Antibody substitutions against a putative sheath terminator protein

The surface covered by this antibody was a short helix and its neighbouring loops on a putative sheath terminator protein, a patch where arginines sat among hydrophobic side chains. Nothing was tested at the bench: all structures and effects on binding were a model's predictions.

Target sequence: MLKIKPAAGKAIRDPLTMKLLASEGEEKPRNSFWIRRLAAGDVVEVGSTENTADDTDAAPKKRSKSK

Starting antibody variable domains: VH: EVQLVESGGGLVQPGGSLRLSCAASGFTFSISTMNWVRQAPGKGLEWVGEIEPLAIDSTTHYAESVKGRFTISRDDSKNSLYLQMNSLKTEDTAVYYCARSGMGLFDPNGNLINDMPWGQGTTVTVSS VL: DIVMTQTPLSLSVTPGQPASISCKSSQSLLLGKGTNLLNWVLQKPGQSPQRLIYEASKRDSGVPDRFSGSGSGTDFTLKISRVEAEDVGVYYCMQDVKGLTFGQGTKLEIK

Predicted starting complex, target first:
């Protein structure tokens, strides 16, 4: 799961519900749609973007029940 | 099961047009980013373009080599992806694949499940 | 445009021996908290491509653990710890930061 919020001045809809992503952020599945929104600068990670060095390359991906 | 099936390939003269189709099943097409990727005979893989879900206006992006000549569209009600190819050149000769971008689904062990499916391809030959 | 450069362009490997393929990108593929948007794709003879590795180091479902990816930013490596006959084909690195861009491919053969 990703915890993400809209970047400043952006409004982003969830493609399943067509509802806007909450301004303080939501948990969303780590799929191509949300990864691409991160890459485009449309959303940012909540609280985890500042701590990139410690836990992304070495940690096994935790199982999530996204559906 | 997840399937992508391309069709519409054939032989065409330079300057001609073709329309390719990709029929999708086994996943939620309407929320998926879809891609066209081609492979010229004896050559590597080359991205052609993409189309995003309706949530971001079905925005398209294209490789520079095809901009202005190729148009990607989708019909979510038919689970179908399309590639309209105009002003074809001999260098457009290739096998054309459709592919879905990853969905981020995981099994109980934390491994991705069939996350980037590809079709079997359809052959386009542009020749005098 | 992001340019992907693979080395070597071909490999001939004795069964059971390791293989290593390097991929360099012209721009960093590192996104946010350390997500590298680099993939490895295999096309076996006569088959459609299939993704093996995503986010630089994570295996897709059903991919044997003899395949491993590493690297970050602009420099990435795919390793096969013990090559088997079924591993023959062409290996591509692929970025998915802006569209999809492929390396030239590395043809793996058994000698």

Residues are numbered sequentially along each chain, not by an antibody scheme. Each mutant was built from, and compared with, the best design so far, called the template.

The first mutant combined light-chain L31W and V97I. Leu31 had rested against target Leu38 and Ala39, while Val97 only grazed Ala39. The modelled interaction got stronger, and both substitutions entered the template. Trp31 kept the leucine's partners, and the longer Ile97 packed against Ala39. The antibody also shifted, forming backbone hydrogen bonds from heavy-chain Met103 and Gly104 to target Phe33 and Asn31, respectively. Fuller packing on the helix may have helped, though neither substitution could be credited alone.

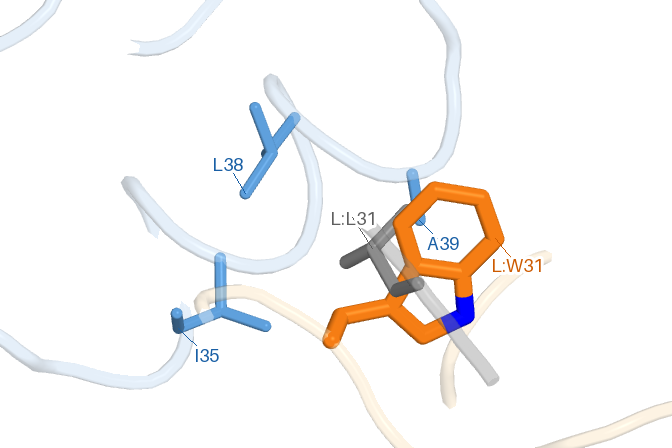
Light-chain L31W, with the old side chain in gray, the new one in orange and target Ile35, Leu38 and Ala39 in blue. Dashes in these pictures mark polar contacts in a single prediction; only those that persist from model to model count as bonds in the text.

Heavy-chain M103Y replaced the methionine that lay against target Phe33 and bonded to its backbone. The modelled interaction became far weaker, and the methionine stayed. The mutant could not be placed reliably on the target, so it was only a guess that a rigid ring fitted less well than a flexible chain.

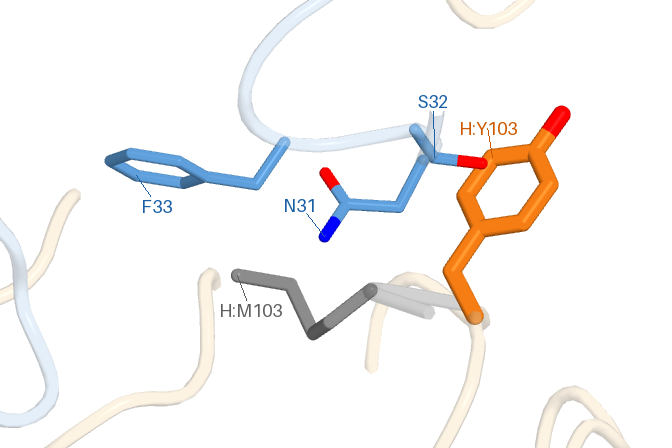
Heavy-chain M103Y, laid onto the earlier design's pose, with target Asn31, Ser32 and Phe33.

Next came light-chain G34E and I97L, where Gly34 had brushed target Arg30 and Ile97 had packed against Ala39. The modelled interaction was essentially unchanged, and neither was kept. Glu34 formed a salt bridge with Arg30, and Leu97 still met Ala39. The new charge pair may only have repaid the cost of shedding water.

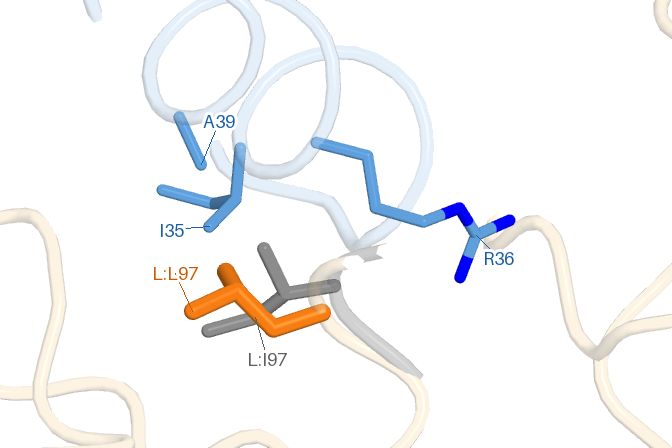
Light-chain I97L beside target Ile35, Arg36 and Ala39.

Heavy-chain T33W and M103V changed a threonine in slight contact with target Arg36 and the methionine on target Phe33. A much weaker modelled interaction left the template as it was. In a shifted pose, both new side chains reached Phe33, but the backbone bond at position 103 was gone, as was the salt bridge from heavy-chain Glu52 to target Arg37. Either the bulky tryptophan or the branched valine could have unseated the loops.

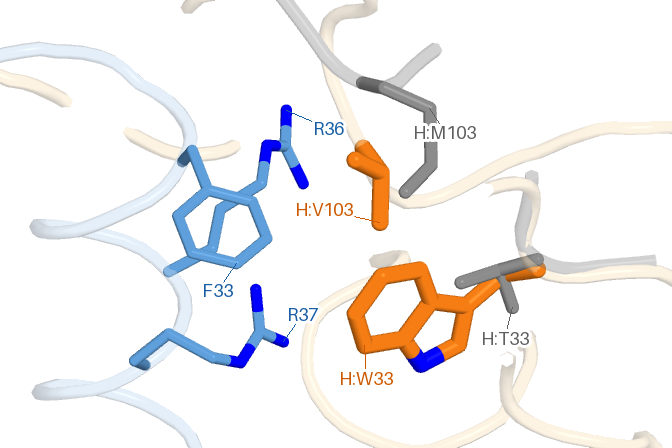
Heavy-chain M103V and T33W with target Phe33, Arg36 and Arg37, the old binder laid onto the new pose.

Heavy-chain F106V shrank a residue that only skimmed target Leu16. This strengthened the modelled interaction and was carried forward. Valine touched Leu16 just as lightly, so the contacts did not explain the gain.

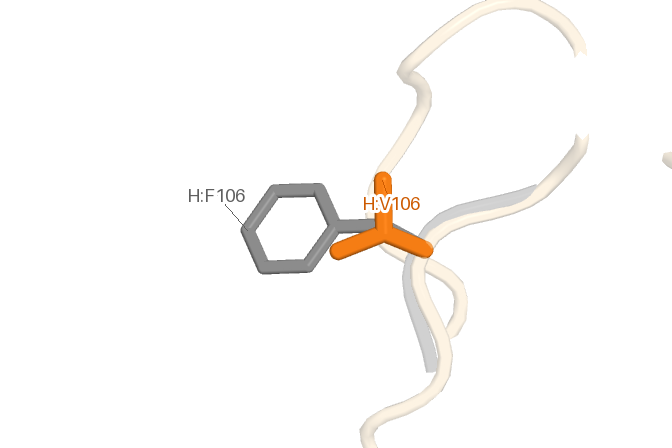
Heavy-chain F106V, with the old binder laid onto the new pose.

Light-chain L30V and K98F altered residues in marginal contact with target Asp54 and Ala39, respectively. The modelled interaction weakened sharply, and both were dropped. Neither new residue held a lasting contact, and the antibody moved, separating heavy-chain Met103 from target Phe33. The harm seemed indirect, and new salt bridges to target Arg36 did not offset it.

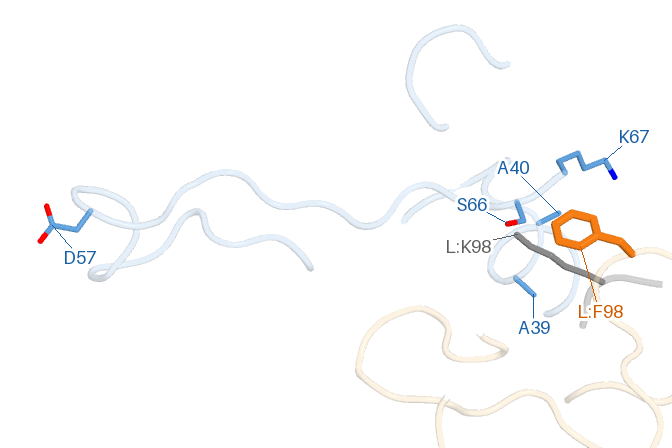
Light-chain K98F with target residues including Ala39, Ala40 and Asp57.

Heavy-chain M103L and V106W were then paired. Met103 had made backbone bonds to target Ser32 and Phe33, and Val106 had grazed Leu16. The modelled interaction came out far weaker, so the template stood. Leu103 held on to Phe33 but lost the Ser32 bond, Trp106 remained peripheral, and heavy-chain Leu105 came off target Pro15. Either substitution might have distorted this loop, CDR-H3.

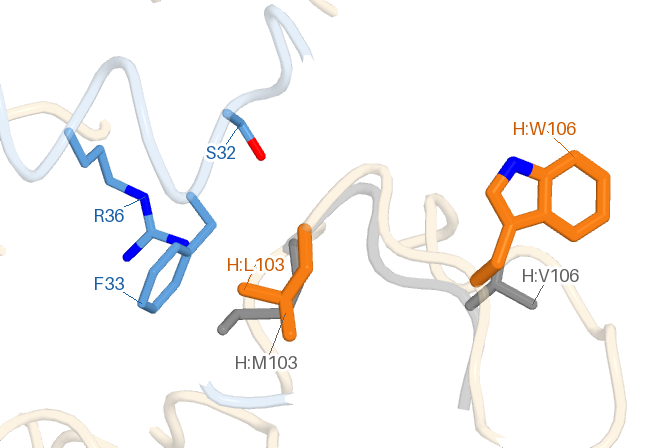
Heavy-chain M103L and V106W with target Ser32, Phe33 and Arg36.

Heavy-chain I31V and T33W replaced an isoleucine resting on target Pro15 and the threonine near Arg36. The pair made the modelled interaction much weaker and was set aside. No dependable pose emerged to explain why. Both mutants carrying Trp33 had now fared badly, although each included a second substitution.

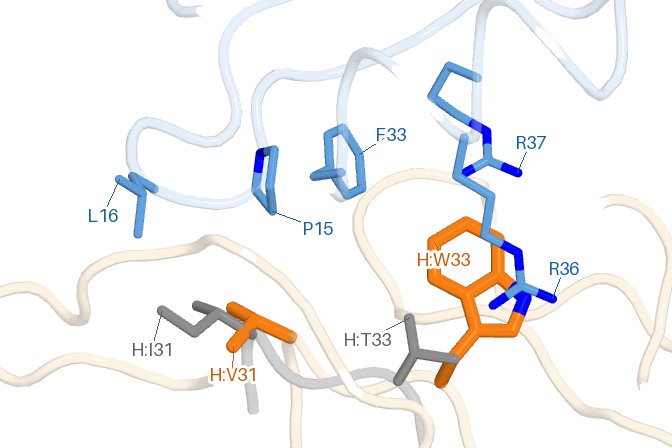
Heavy-chain T33W and I31V with target Pro15, Leu16, Phe33, Arg36 and Arg37.

Another mutant joined heavy-chain L105G to light-chain Q27G. Leu105 had packed against target Pro15 and Phe33, whereas Gln27 had no regular partner. The modelled interaction got far weaker, and neither was retained. The glycines made no stable contacts, the pose changed, and heavy-chain Gly102 and Met103 lost their backbone bonds to the target. Removing the leucine's hydrophobic support was the likelier cause.

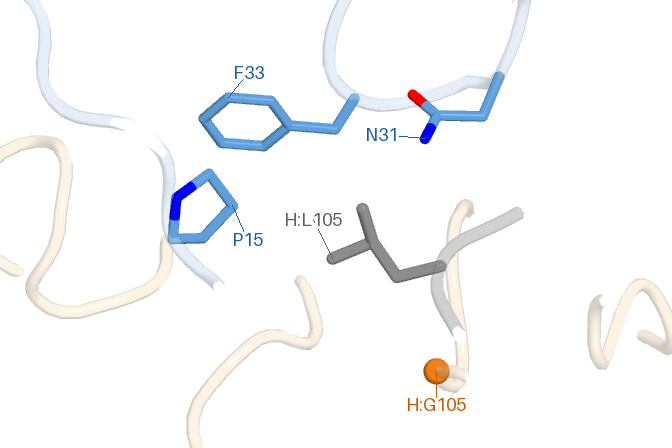
Heavy-chain L105G with target Pro15, Asn31 and Phe33.

Light-chain L37F put an aromatic ring where leucine had contacted target Ile35. The modelled interaction grew stronger, making this the new template. Phe37 spread across target Ser32, Ile35 and Arg36, and heavy-chain Ala55 gained a backbone bond to target Arg13. The broad ring probably covered this face of the helix more fully.

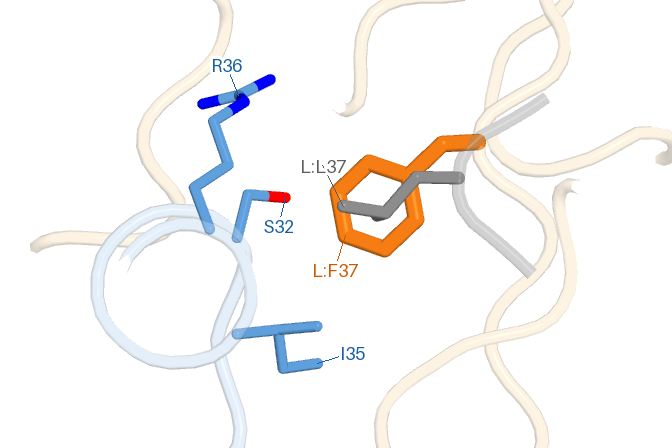
Light-chain L37F with target Ser32, Ile35 and Arg36.

Heavy-chain L105N swapped the leucine on target Pro15 and Phe33 for a polar residue of similar size. With the modelled interaction much weaker, leucine stayed. Asn105 found no steady partner, the antibody shifted, and heavy-chain residues 102 to 104 lost backbone bonds to the target. As with glycine, the loop appeared to miss a hydrophobic anchor.

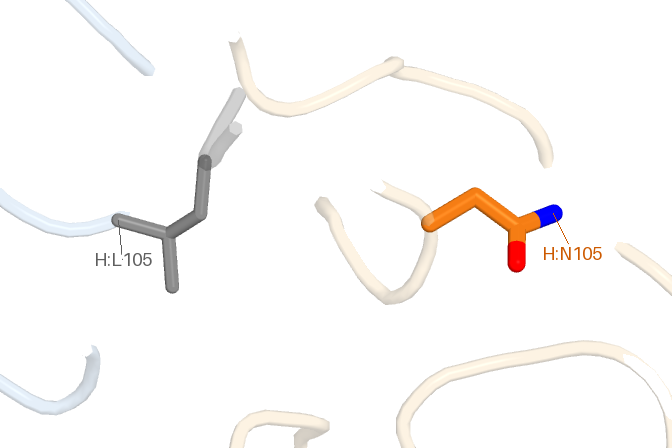
Heavy-chain L105N, with the old binder laid onto the new pose.

Heavy-chain G104T and light-chain G32F added side chains to glycines whose backbones bonded to target Asn31 and Arg30, respectively. The modelled interaction weakened greatly, and both were discarded. Phe32 kept its bond and reached target Ile35 and Leu38. Thr104 switched to target Ser32 in a shifted pose, and heavy-chain Met103 lost its bond to Phe33, suggesting that CDR-H3 had little room for a branched residue here.

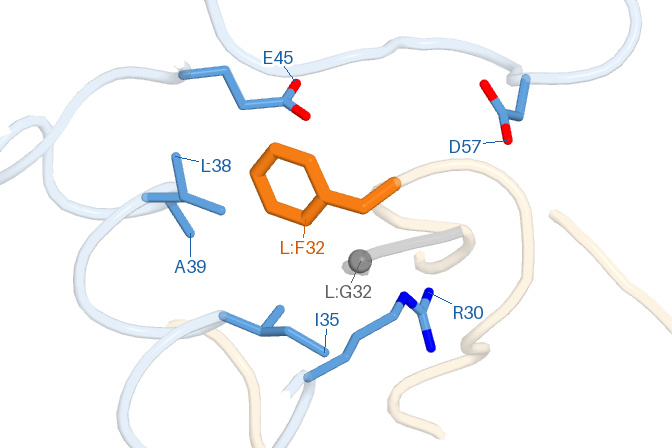
Light-chain G32F with target residues including Arg30, Ile35 and Leu38.

Heavy-chain D107M came with light-chain F37L. Asp107 had brushed target Leu16, while Phe37 had covered Ser32, Ile35 and Arg36. The result was a weaker modelled interaction, and the template held. Met107 stayed marginal, and Leu37 reached only Ile35. Lost helix coverage was a plausible reason, though D107M could have contributed.

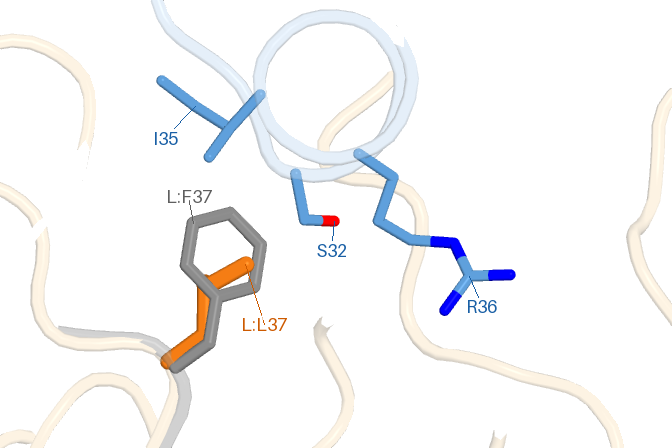
Light-chain F37L with target Ser32, Ile35 and Arg36, the old binder laid onto the new pose.

Heavy-chain V106I slightly enlarged the valine at the edge of target Leu16. The modelled interaction stayed about level, and valine remained. Isoleucine made the same glancing contact, so its extra carbon apparently added little.

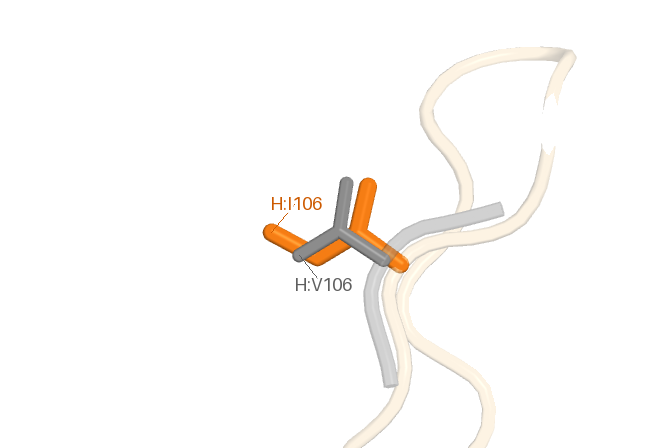
Close-up of heavy-chain V106I.

Light-chain G32L changed the glycine hydrogen-bonded to target Arg30. It made little difference to the modelled interaction and was not adopted. The pose shifted, with Leu32 preserving the bond and packing against target Leu2, Arg30, Ile35 and Leu38. Why this brought no gain was unclear, but the tolerance for bulk cast further suspicion on heavy-chain G104T in the earlier pair.

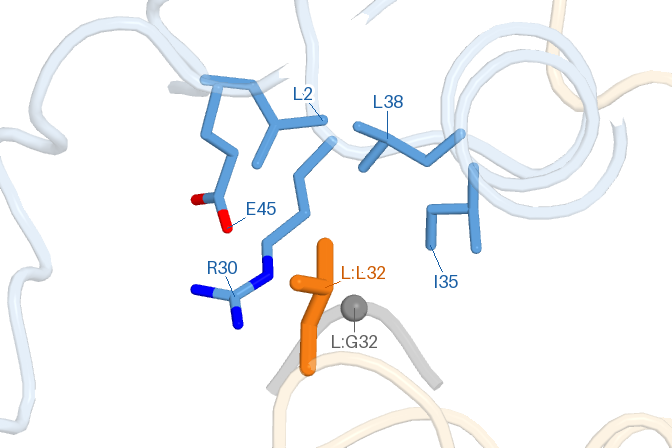
Light-chain G32L with target Leu2, Arg30, Ile35, Leu38 and Glu45, the old binder laid onto the new pose.

Heavy-chain E52F and G104I replaced the glutamate paired with target Arg37 and the glycine bonded to Asn31. The modelled interaction was far weaker, and neither was kept. Phe52 lay against Arg37 without a salt bridge. Ile104 bonded to target Ser32, as threonine had, while heavy-chain Met103 lost its Phe33 bond and Leu105 lost its packing. Both the missing charge and a crowded loop may have mattered.

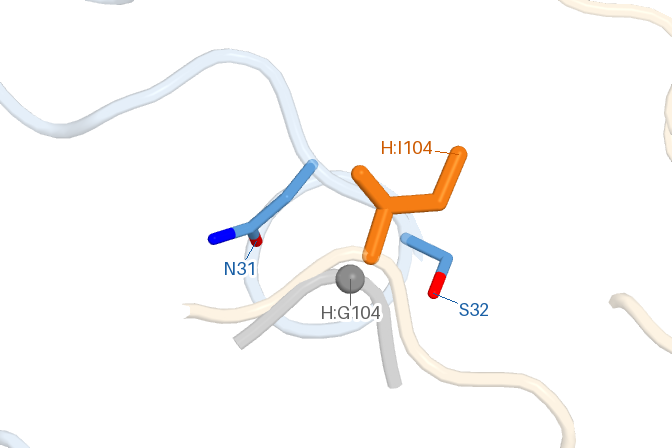
Heavy-chain G104I with target Asn31 and Ser32.

The best design overall carried light-chain L31W, L37F and V97I with heavy-chain F106V. Its modelled interaction was far stronger than the starting design's, and its interface was predicted with confidence.

Final sequence: VH: EVQLVESGGGLVQPGGSLRLSCAASGFTFSISTMNWVRQAPGKGLEWVGEIEPLAIDSTTHYAESVKGRFTISRDDSKNSLYLQMNSLKTEDTAVYYCARSGMGLVDPNGNLINDMPWGQGTTVTVSS VL: DIVMTQTPLSLSVTPGQPASISCKSSQSLLWGKGTNFLNWVLQKPGQSPQRLIYEASKRDSGVPDRFSGSGSGTDFTLKISRVEAEDVGVYYCMQDIKGLTFGQGTKLEIK

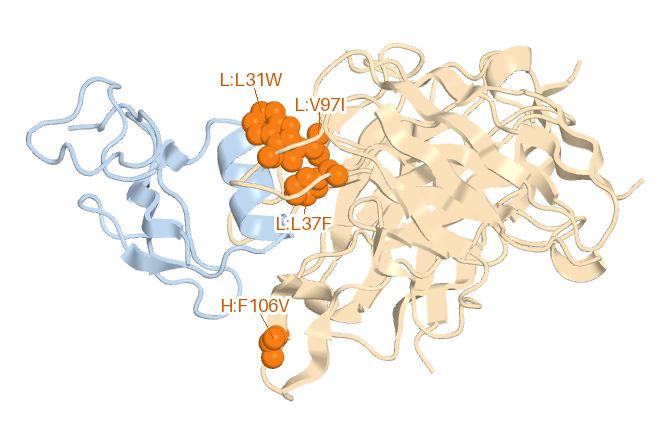
The whole final complex, with the target in pale blue, the binder in pale orange and side chains that differ from the start as orange spheres.

The predictions favored broad hydrophobic coverage of the target helix by the light chain: phenylalanine at 37 over target Ser32, Ile35 and Arg36, and the Trp31 and Ile97 pair around Ala39. In the heavy chain, they favored Met103 and Gly104, with backbones bonded to target Phe33 and Asn31, followed by hydrophobic Leu105 on Pro15 and Phe33, and valine or isoleucine at 106. Acidic residues met the helix arginines, heavy-chain Glu52 at Arg37 and light-chain Asp96 at Arg36.

The clearest things to avoid were tyrosine at heavy-chain 103 and asparagine at 105. Paired substitutions also cast doubt on other replacements at heavy-chain 103 to 105, tryptophan at heavy-chain 33, loss of Glu52, and light-chain L30V with K98F. Extra contacts around target Arg30 brought no predicted benefit, whereas disturbing CDR-H3 repeatedly accompanied a much weaker modelled interaction.